A phenylalanine on a loop of the bacterial transcription factor NusG marks this binding site, with other greasy side chains nearby and charged residues at the edges. The binder is a helical miniprotein of 78 residues. All structures and effects on binding here are computed estimates, not measurements.

Target: MTDKLWYVIHTYAGQEDKVKTNLLQRIEKMKMDNYIYDIIIPKKKVTEYKNKKKKEVEKRIYPGYVMVEMILSDDSWFVVRNTPGVTGFIGLGNKPTPLSDKEVQNIFEQIGHGTKQKKIDFELNVGQKAKITDGPFEDFVGTISDINTEKQVVKVKLKIFGRETLVELDFSQVEEA

Starting design: GRSFKEIIEELPEELIKELRELAKEVKNMSPEEREKFAEEYVEKILDKYGGIGVYAILAQLFFGEGRKFRELIELLLQ

Predicted structure:
Amino acid sequence: MTDKLWYVIHTYAGQEDKVKTNLLQRIEKMKMDNYIYDIIIPKKKVTEYKNKKKKEVEKRIYPGYVMVEMILSDDSWFVVRNTPGVTGFIGLGNKPTPLSDKEVQNIFEQIGHGTKQKKIDFELNVGQKAKITDGPFEDFVGTISDINTEKQVVKVKLKIFGRETLVELDFSQVEEA
Amino acid sequence: GRSFKEIIEELPEELIKELRELAKEVKNMSPEEREKFAEEYVEKILDKYGGIGVYAILAQLFFGEGRKFRELIELLLQ
């Protein structure tokens, strides 16, 4: 009946990482592993150029907010709420309100390259047709020539203007044609 | 991968001018008209300026019908 859902907690600004660390320690100490599963500080990677060098940095999307994947109960609520730095759950009145599936999906899309955080079962194989769903080649169809499951990237061979070109794409940027 | 804005920012100015004029021509063409228009012109551009970014721009200009085509037209003509 009670499902594992995503909830949002508010923290003092700048304390998100400390709250995550403190909560992880409390989960272990209070044996909440079967109730509190994951803690995510919403950040996205952005590319910066400094001194003509490419650098990836992480920026918080929602300062002062932390996502917690948990089964809500009186005990799990108490553990999270009383973690140092937590000011409360986001919700209606005193009751935490879980994020909807759409809200969760939207946040995870902002965190990464769309679905990069969700492990996508990549069901396509070398030699199959694939449609590109994002990037400069969006809507074009090509043939899969190489798959790297470790890096979660695929090489797609496109033939446009009578020329063959290989395009490297993330698994999230292709689908079955 | 790179956005069209990033790709265009790296191109030589003379190519950007050519692409802008091309965008003016093709924005009002049907897909059939664009395809016929493209054949000889595209080969010259790709031979001279080659690269995946230029290839993507030309592919969208001549065969694009969606969001990326419209985005590219706006970027070139602004």

That phenylalanine is F161. Residues numbered above 78 belong to the target, and all others named here to the binder. Each variant is built on the working design, the best so far, and compared with it.

## Four polar and greasy swaps

Is the variant with I7M, D47L, Q60M and R67K an improvement? No, it is a large predicted step backward, with no reliable binding pose. D47 forms a salt bridge with R163, and Q60 hydrogen-bonds to the backbone of P136 and E138. Leucine and methionine side chains can do neither, which may explain the loss.

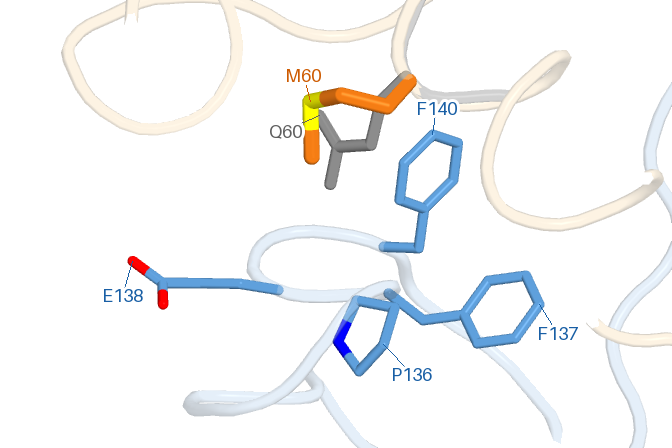
Q60M near P136, E138 and F140, overlaid on the earlier pose, with the old side chain gray, the new one orange and target residues blue. These views use one predicted model apiece and draw its polar contacts as dashes; only those that persist from model to model count as bonds in the text.

## Leucines at 2 and 63

Do R2L and F63L help or harm? They are predicted to help, and both are carried forward. Loop position 2 only grazes P136 either way. On helix 4, L63 keeps the phenylalanine's contacts with F140 and F161 but loses I160, while Y55 loses F161. These contacts do not explain the gain.

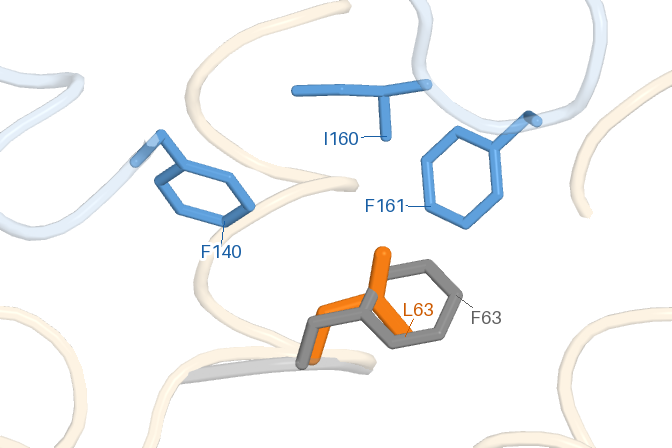
F63L beside F140, I160 and F161, with the old binder overlaid on the new pose.

## Rings at 7 and 60

Will I7F and Q60W let the binder engage more strongly? No, far less strongly in the prediction, which settles on no pose. I7 rests against P136, and Q60 lies against F140 while bonding to the target's backbone. Large rings may crowd this stretch, and tryptophan cannot reproduce the glutamine's amide.

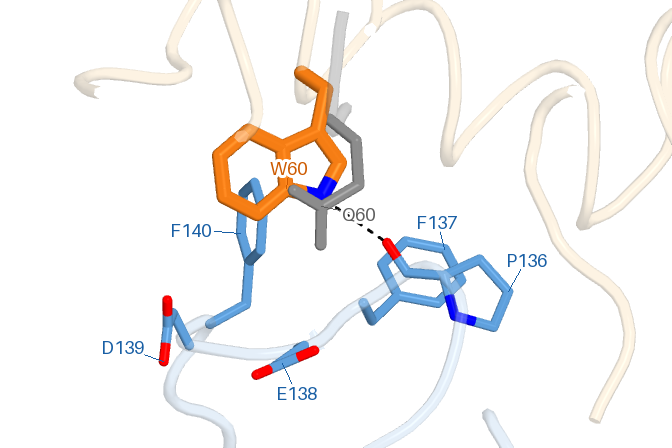
Q60W near P136, E138 and F140.

## Positions 2 and 43

What happens with L2V and E43Y? Predicted binding deteriorates. V2 still just brushes P136. On helix 3, Y43 touches F161 and R163 and hydrogen-bonds to the F161 backbone, but the salt bridge from E43 to R163 disappears, as does L46's contact with that arginine. Charge pairing seems more useful here than a ring.

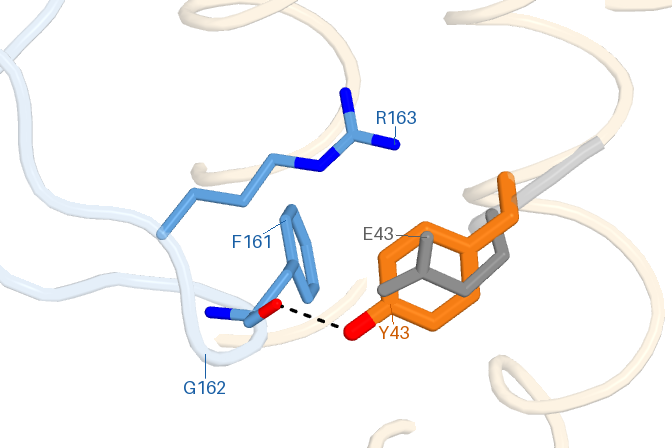
E43Y beside F161 and R163.

## Positions 7 and 58

Do I7L and L58K improve the design? No, predicted binding falls sharply and the pose becomes uncertain. L58 lies against F161, so lysine would bring a charge into a greasy contact. That is a plausible cause, though I7L also changes the shape facing P136.

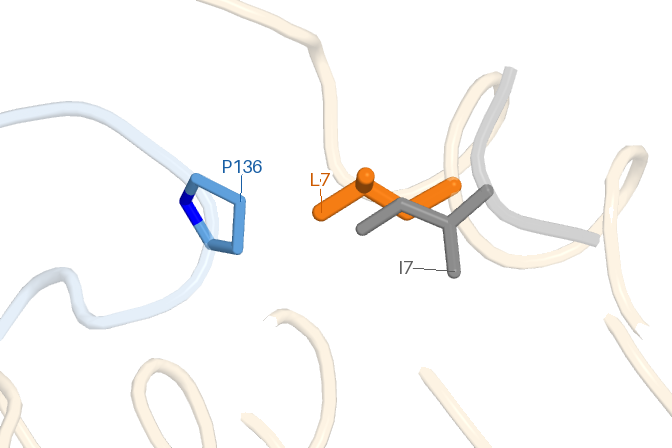
I7L near P136, overlaid on the earlier pose.

## Positions 58 and 68

Are L58M and K68L a help or a harm? They do considerable harm in the prediction. M58 still meets F161, and L68 on helix 5 keeps touching E138 while adding P136. The contacts offer little explanation, although removing a positive charge beside acidic E138 could matter.

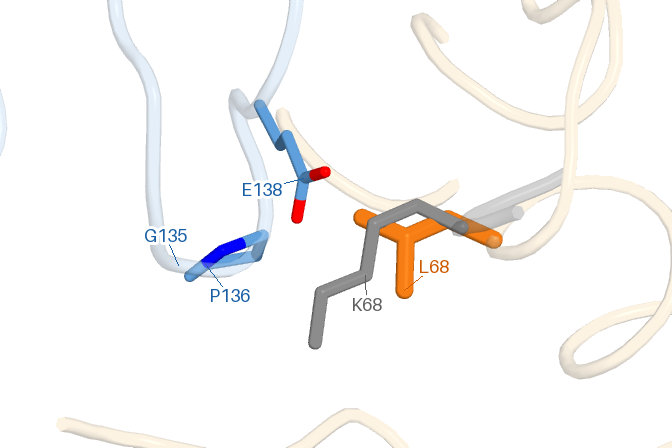
K68L beside G135, P136 and E138.

## Positions 47 and 63

Will D47E and L63I strengthen binding? No, it is predicted to be about as strong, and neither is kept. The longer E47 gives up the salt bridge and only skims R163. I63 covers F140 and F161 as leucine does, and Y55 regains F161, so losses and gains may cancel.

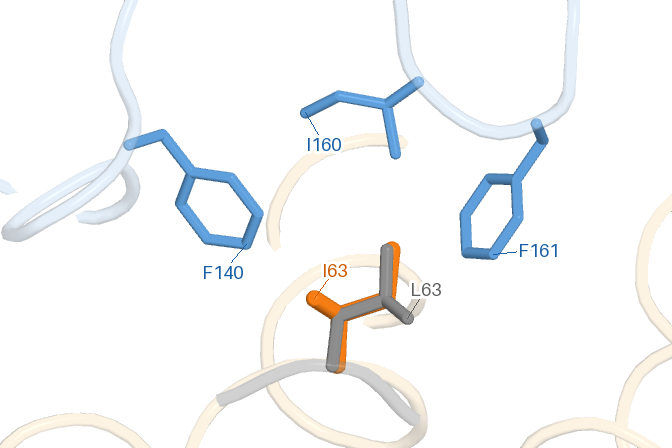
L63I beside F140, I160 and F161.

## Helices 3 and 4

What follows from L2I, L46Y, D47Y and A59M? Predicted binding deteriorates badly, leaving no dependable pose. The tyrosines replace a leucine touching R163 and an aspartate paired with it. A59 sits against F140 and I160, where methionine may not fit. Any of these could be responsible.

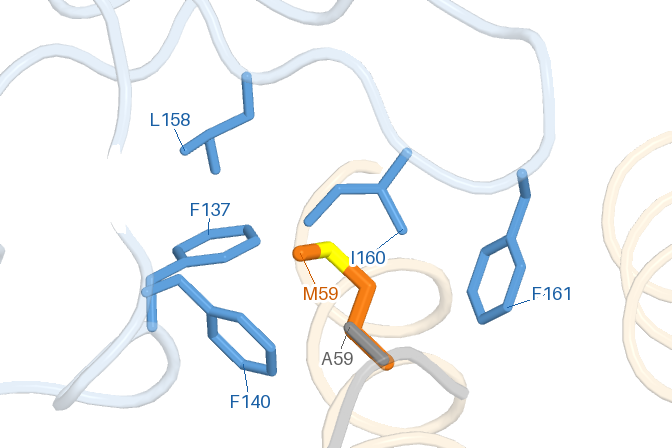
A59M among F137, F140, I160 and F161.

## Positions 55 and 67

Is the variant with Y55W and R67N better? No, it is a predicted step backward. On helix 4, W55 keeps touching F137, I160 and T165 but lacks the tyrosine's hydrogen bonds to the backbone of I160 and R163. Short, neutral N67 loses touch with the target, ending R67's salt bridges to D134 and E138. Either loss could account for the decline.

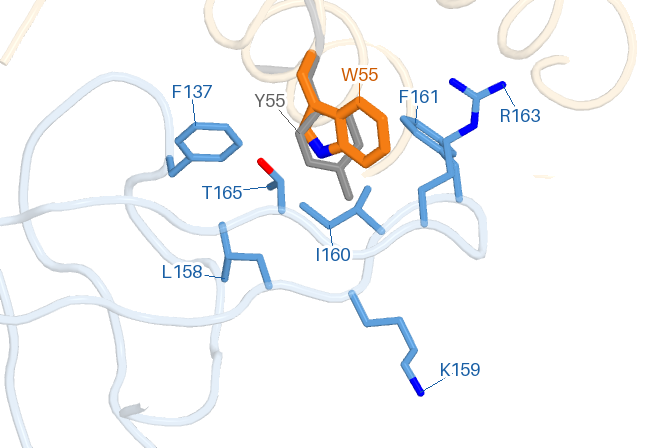
Y55W among F137, I160, R163 and T165.

## Four dispersed positions

Do G1S, E43D, Y55L and E74R help or harm? Together they are predicted to help, and all join the working design. L55 gives up the tyrosine's hydrogen bonds but adds F161 to its contacts with F137, I160 and T165, suggesting that a close hydrophobic fit can suffice. D43 preserves the salt bridge to R163, S1 grazes Q173, and position 74 has no lasting contact. No substitution can be credited alone.

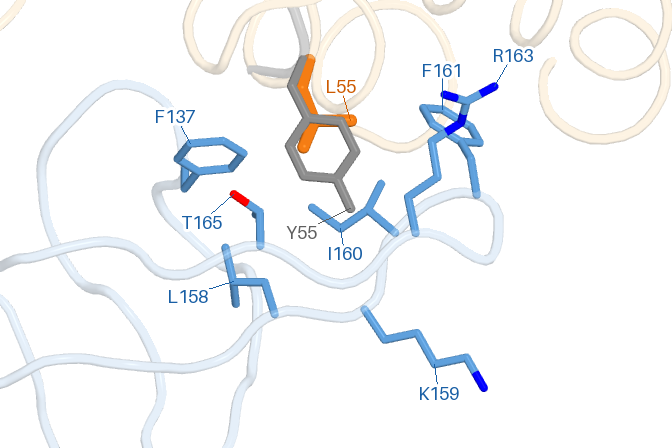
Y55L among F137, I160, F161 and T165.

## Positions 42, 58, 67 and 68

Will V42S, L58I, R67N and K68I tighten binding? No, it is predicted to be much weaker, with no trustworthy pose. V42 and L58 both lie against F161, and the substitutions shrink one and reshape the other. Helix 5 also loses both positive charges facing E138, so two parts of the interface are probably disturbed.

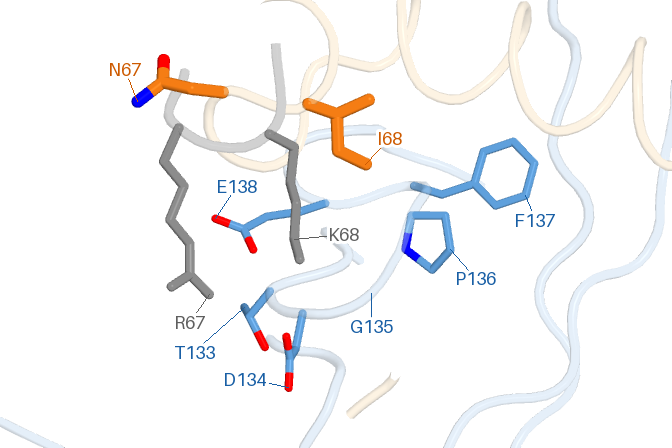
K68I and R67N near D134, G135 and E138, overlaid on the earlier pose.

## Positions 18 and 52

How does binding respond to E18K and I52Q? It is predicted to improve, and both are kept. Q52 on helix 4 retains the isoleucine's contact with F137 and adds hydrogen bonds to T165 and the L166 backbone, although L58 loses F161. An amide suits the polar groups along this target strand. Position 18 makes no steady contact, so Q52 is the likelier contributor.

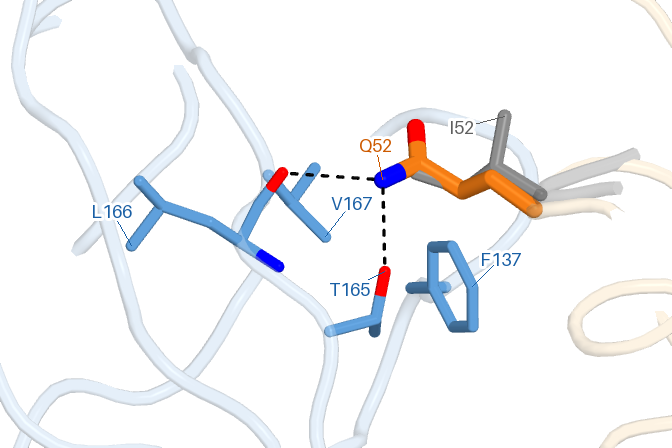
I52Q beside F137, T165 and L166.

## Neighbors on helix 4

Are A59L and Q60N an improvement? No, they are a major predicted setback, and the pose is unresolved. Leucine may be too large for alanine's place against F140 and I160. Asparagine keeps the amide of Q60 but may be too short to reach the backbone of P136 and E138.

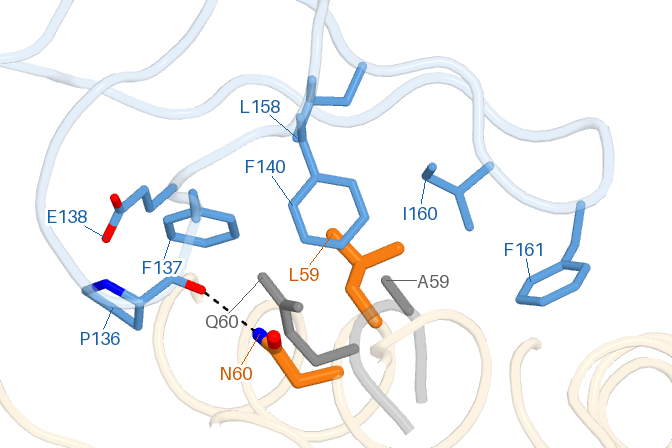
A59L and Q60N near P136, E138, F140 and I160.

## Positions 60 and 67

Do Q60E and R67M help or hurt? They hurt predicted binding greatly, and no convincing pose emerges. Charged glutamate cannot donate hydrogen bonds as glutamine does, and methionine cannot form salt bridges with D134 and E138. Both make the binder more negative beside an acidic loop, which probably disfavors the fit.

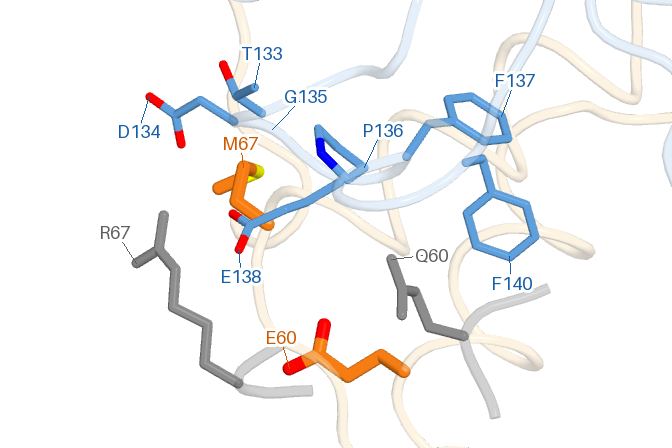
Q60E and R67M near D134, P136 and E138, overlaid on the earlier pose.

## Positions 2, 55, 63 and 68

Will L2I, L55V, L63M and K68Y give a stronger grip? No, a far weaker one is predicted. The shorter V55 loses I160 and F161, Q52 loses its hydrogen bonds, and I7 leaves P136. M63 keeps its partners, I2 settles against P136, L58 regains F161, and Y68 trades its E138 contact for hydrogen bonds to D134 and the G135 backbone. The gains apparently cannot offset the losses.

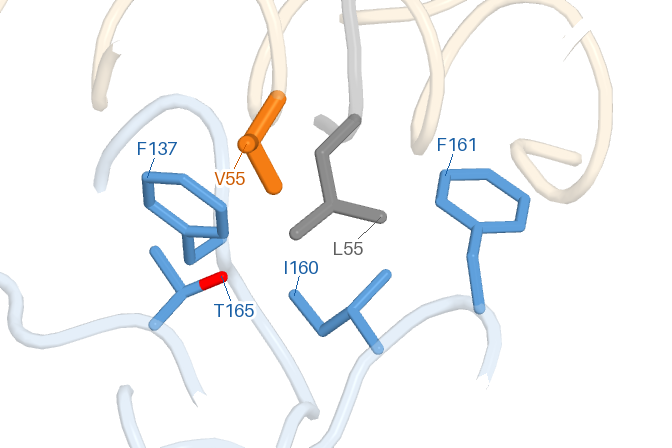
L55V near F137, I160, F161 and T165.

## Positions 47 and 52

What do D47E and Q52R do to binding? It is predicted to deteriorate. E47 again forfeits the salt bridge to R163. R52 keeps F137 and the hydrogen bond to the L166 backbone but loses the one to T165. Since D47E appeared earlier in a variant that stayed level, Q52R is the likelier cause.

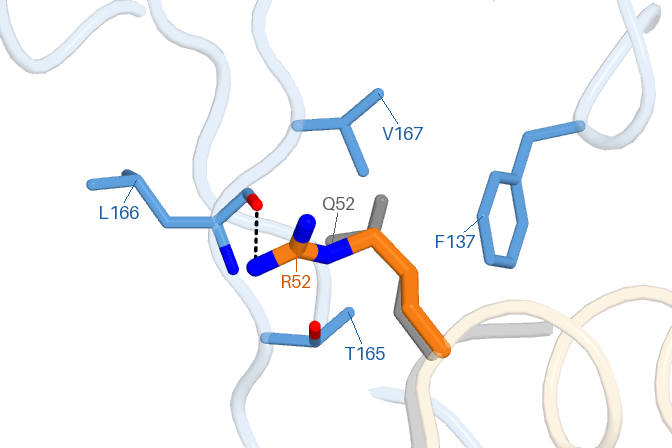
Q52R beside F137, T165 and L166.

## What the target wants

The best design carries G1S, R2L, E18K, E43D, I52Q, Y55L, F63L and E74R. It is predicted to bind far better than the starting design, with a confidently modelled interface.

Final design: SLSFKEIIEELPEELIKKLRELAKEVKNMSPEEREKFAEEYVDKILDKYGGQGVLAILAQLFLGEGRKFRELIRLLLQ

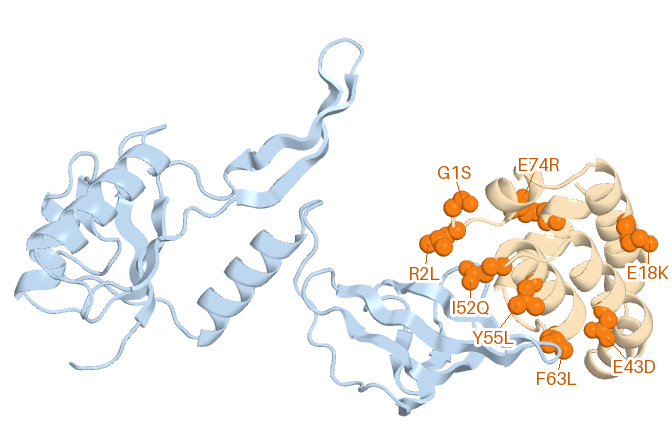
The final complex, with the target pale blue, the binder pale orange and side chains that differ from the start as orange spheres.

The predictions favor hydrophobic cover for the target's F137, F140, I160 and F161, supplied by leucines at 55 and 63, small alanines at 56 and 59, and V42 and F62. F4 and I7 cover P136. Around this center they favor glutamines at 52 and 60 for hydrogen bonds, acids at 43 and 47 with L46 against R163, and positive residues at 67 and 68 facing the loop that holds D134 and E138.

They disfavor enlarging A59, shortening L55 to valine, and replacing I7, L58, Q60, R67 or K68. Those substitutions always came with others, so the warnings apply most firmly to the combinations tried.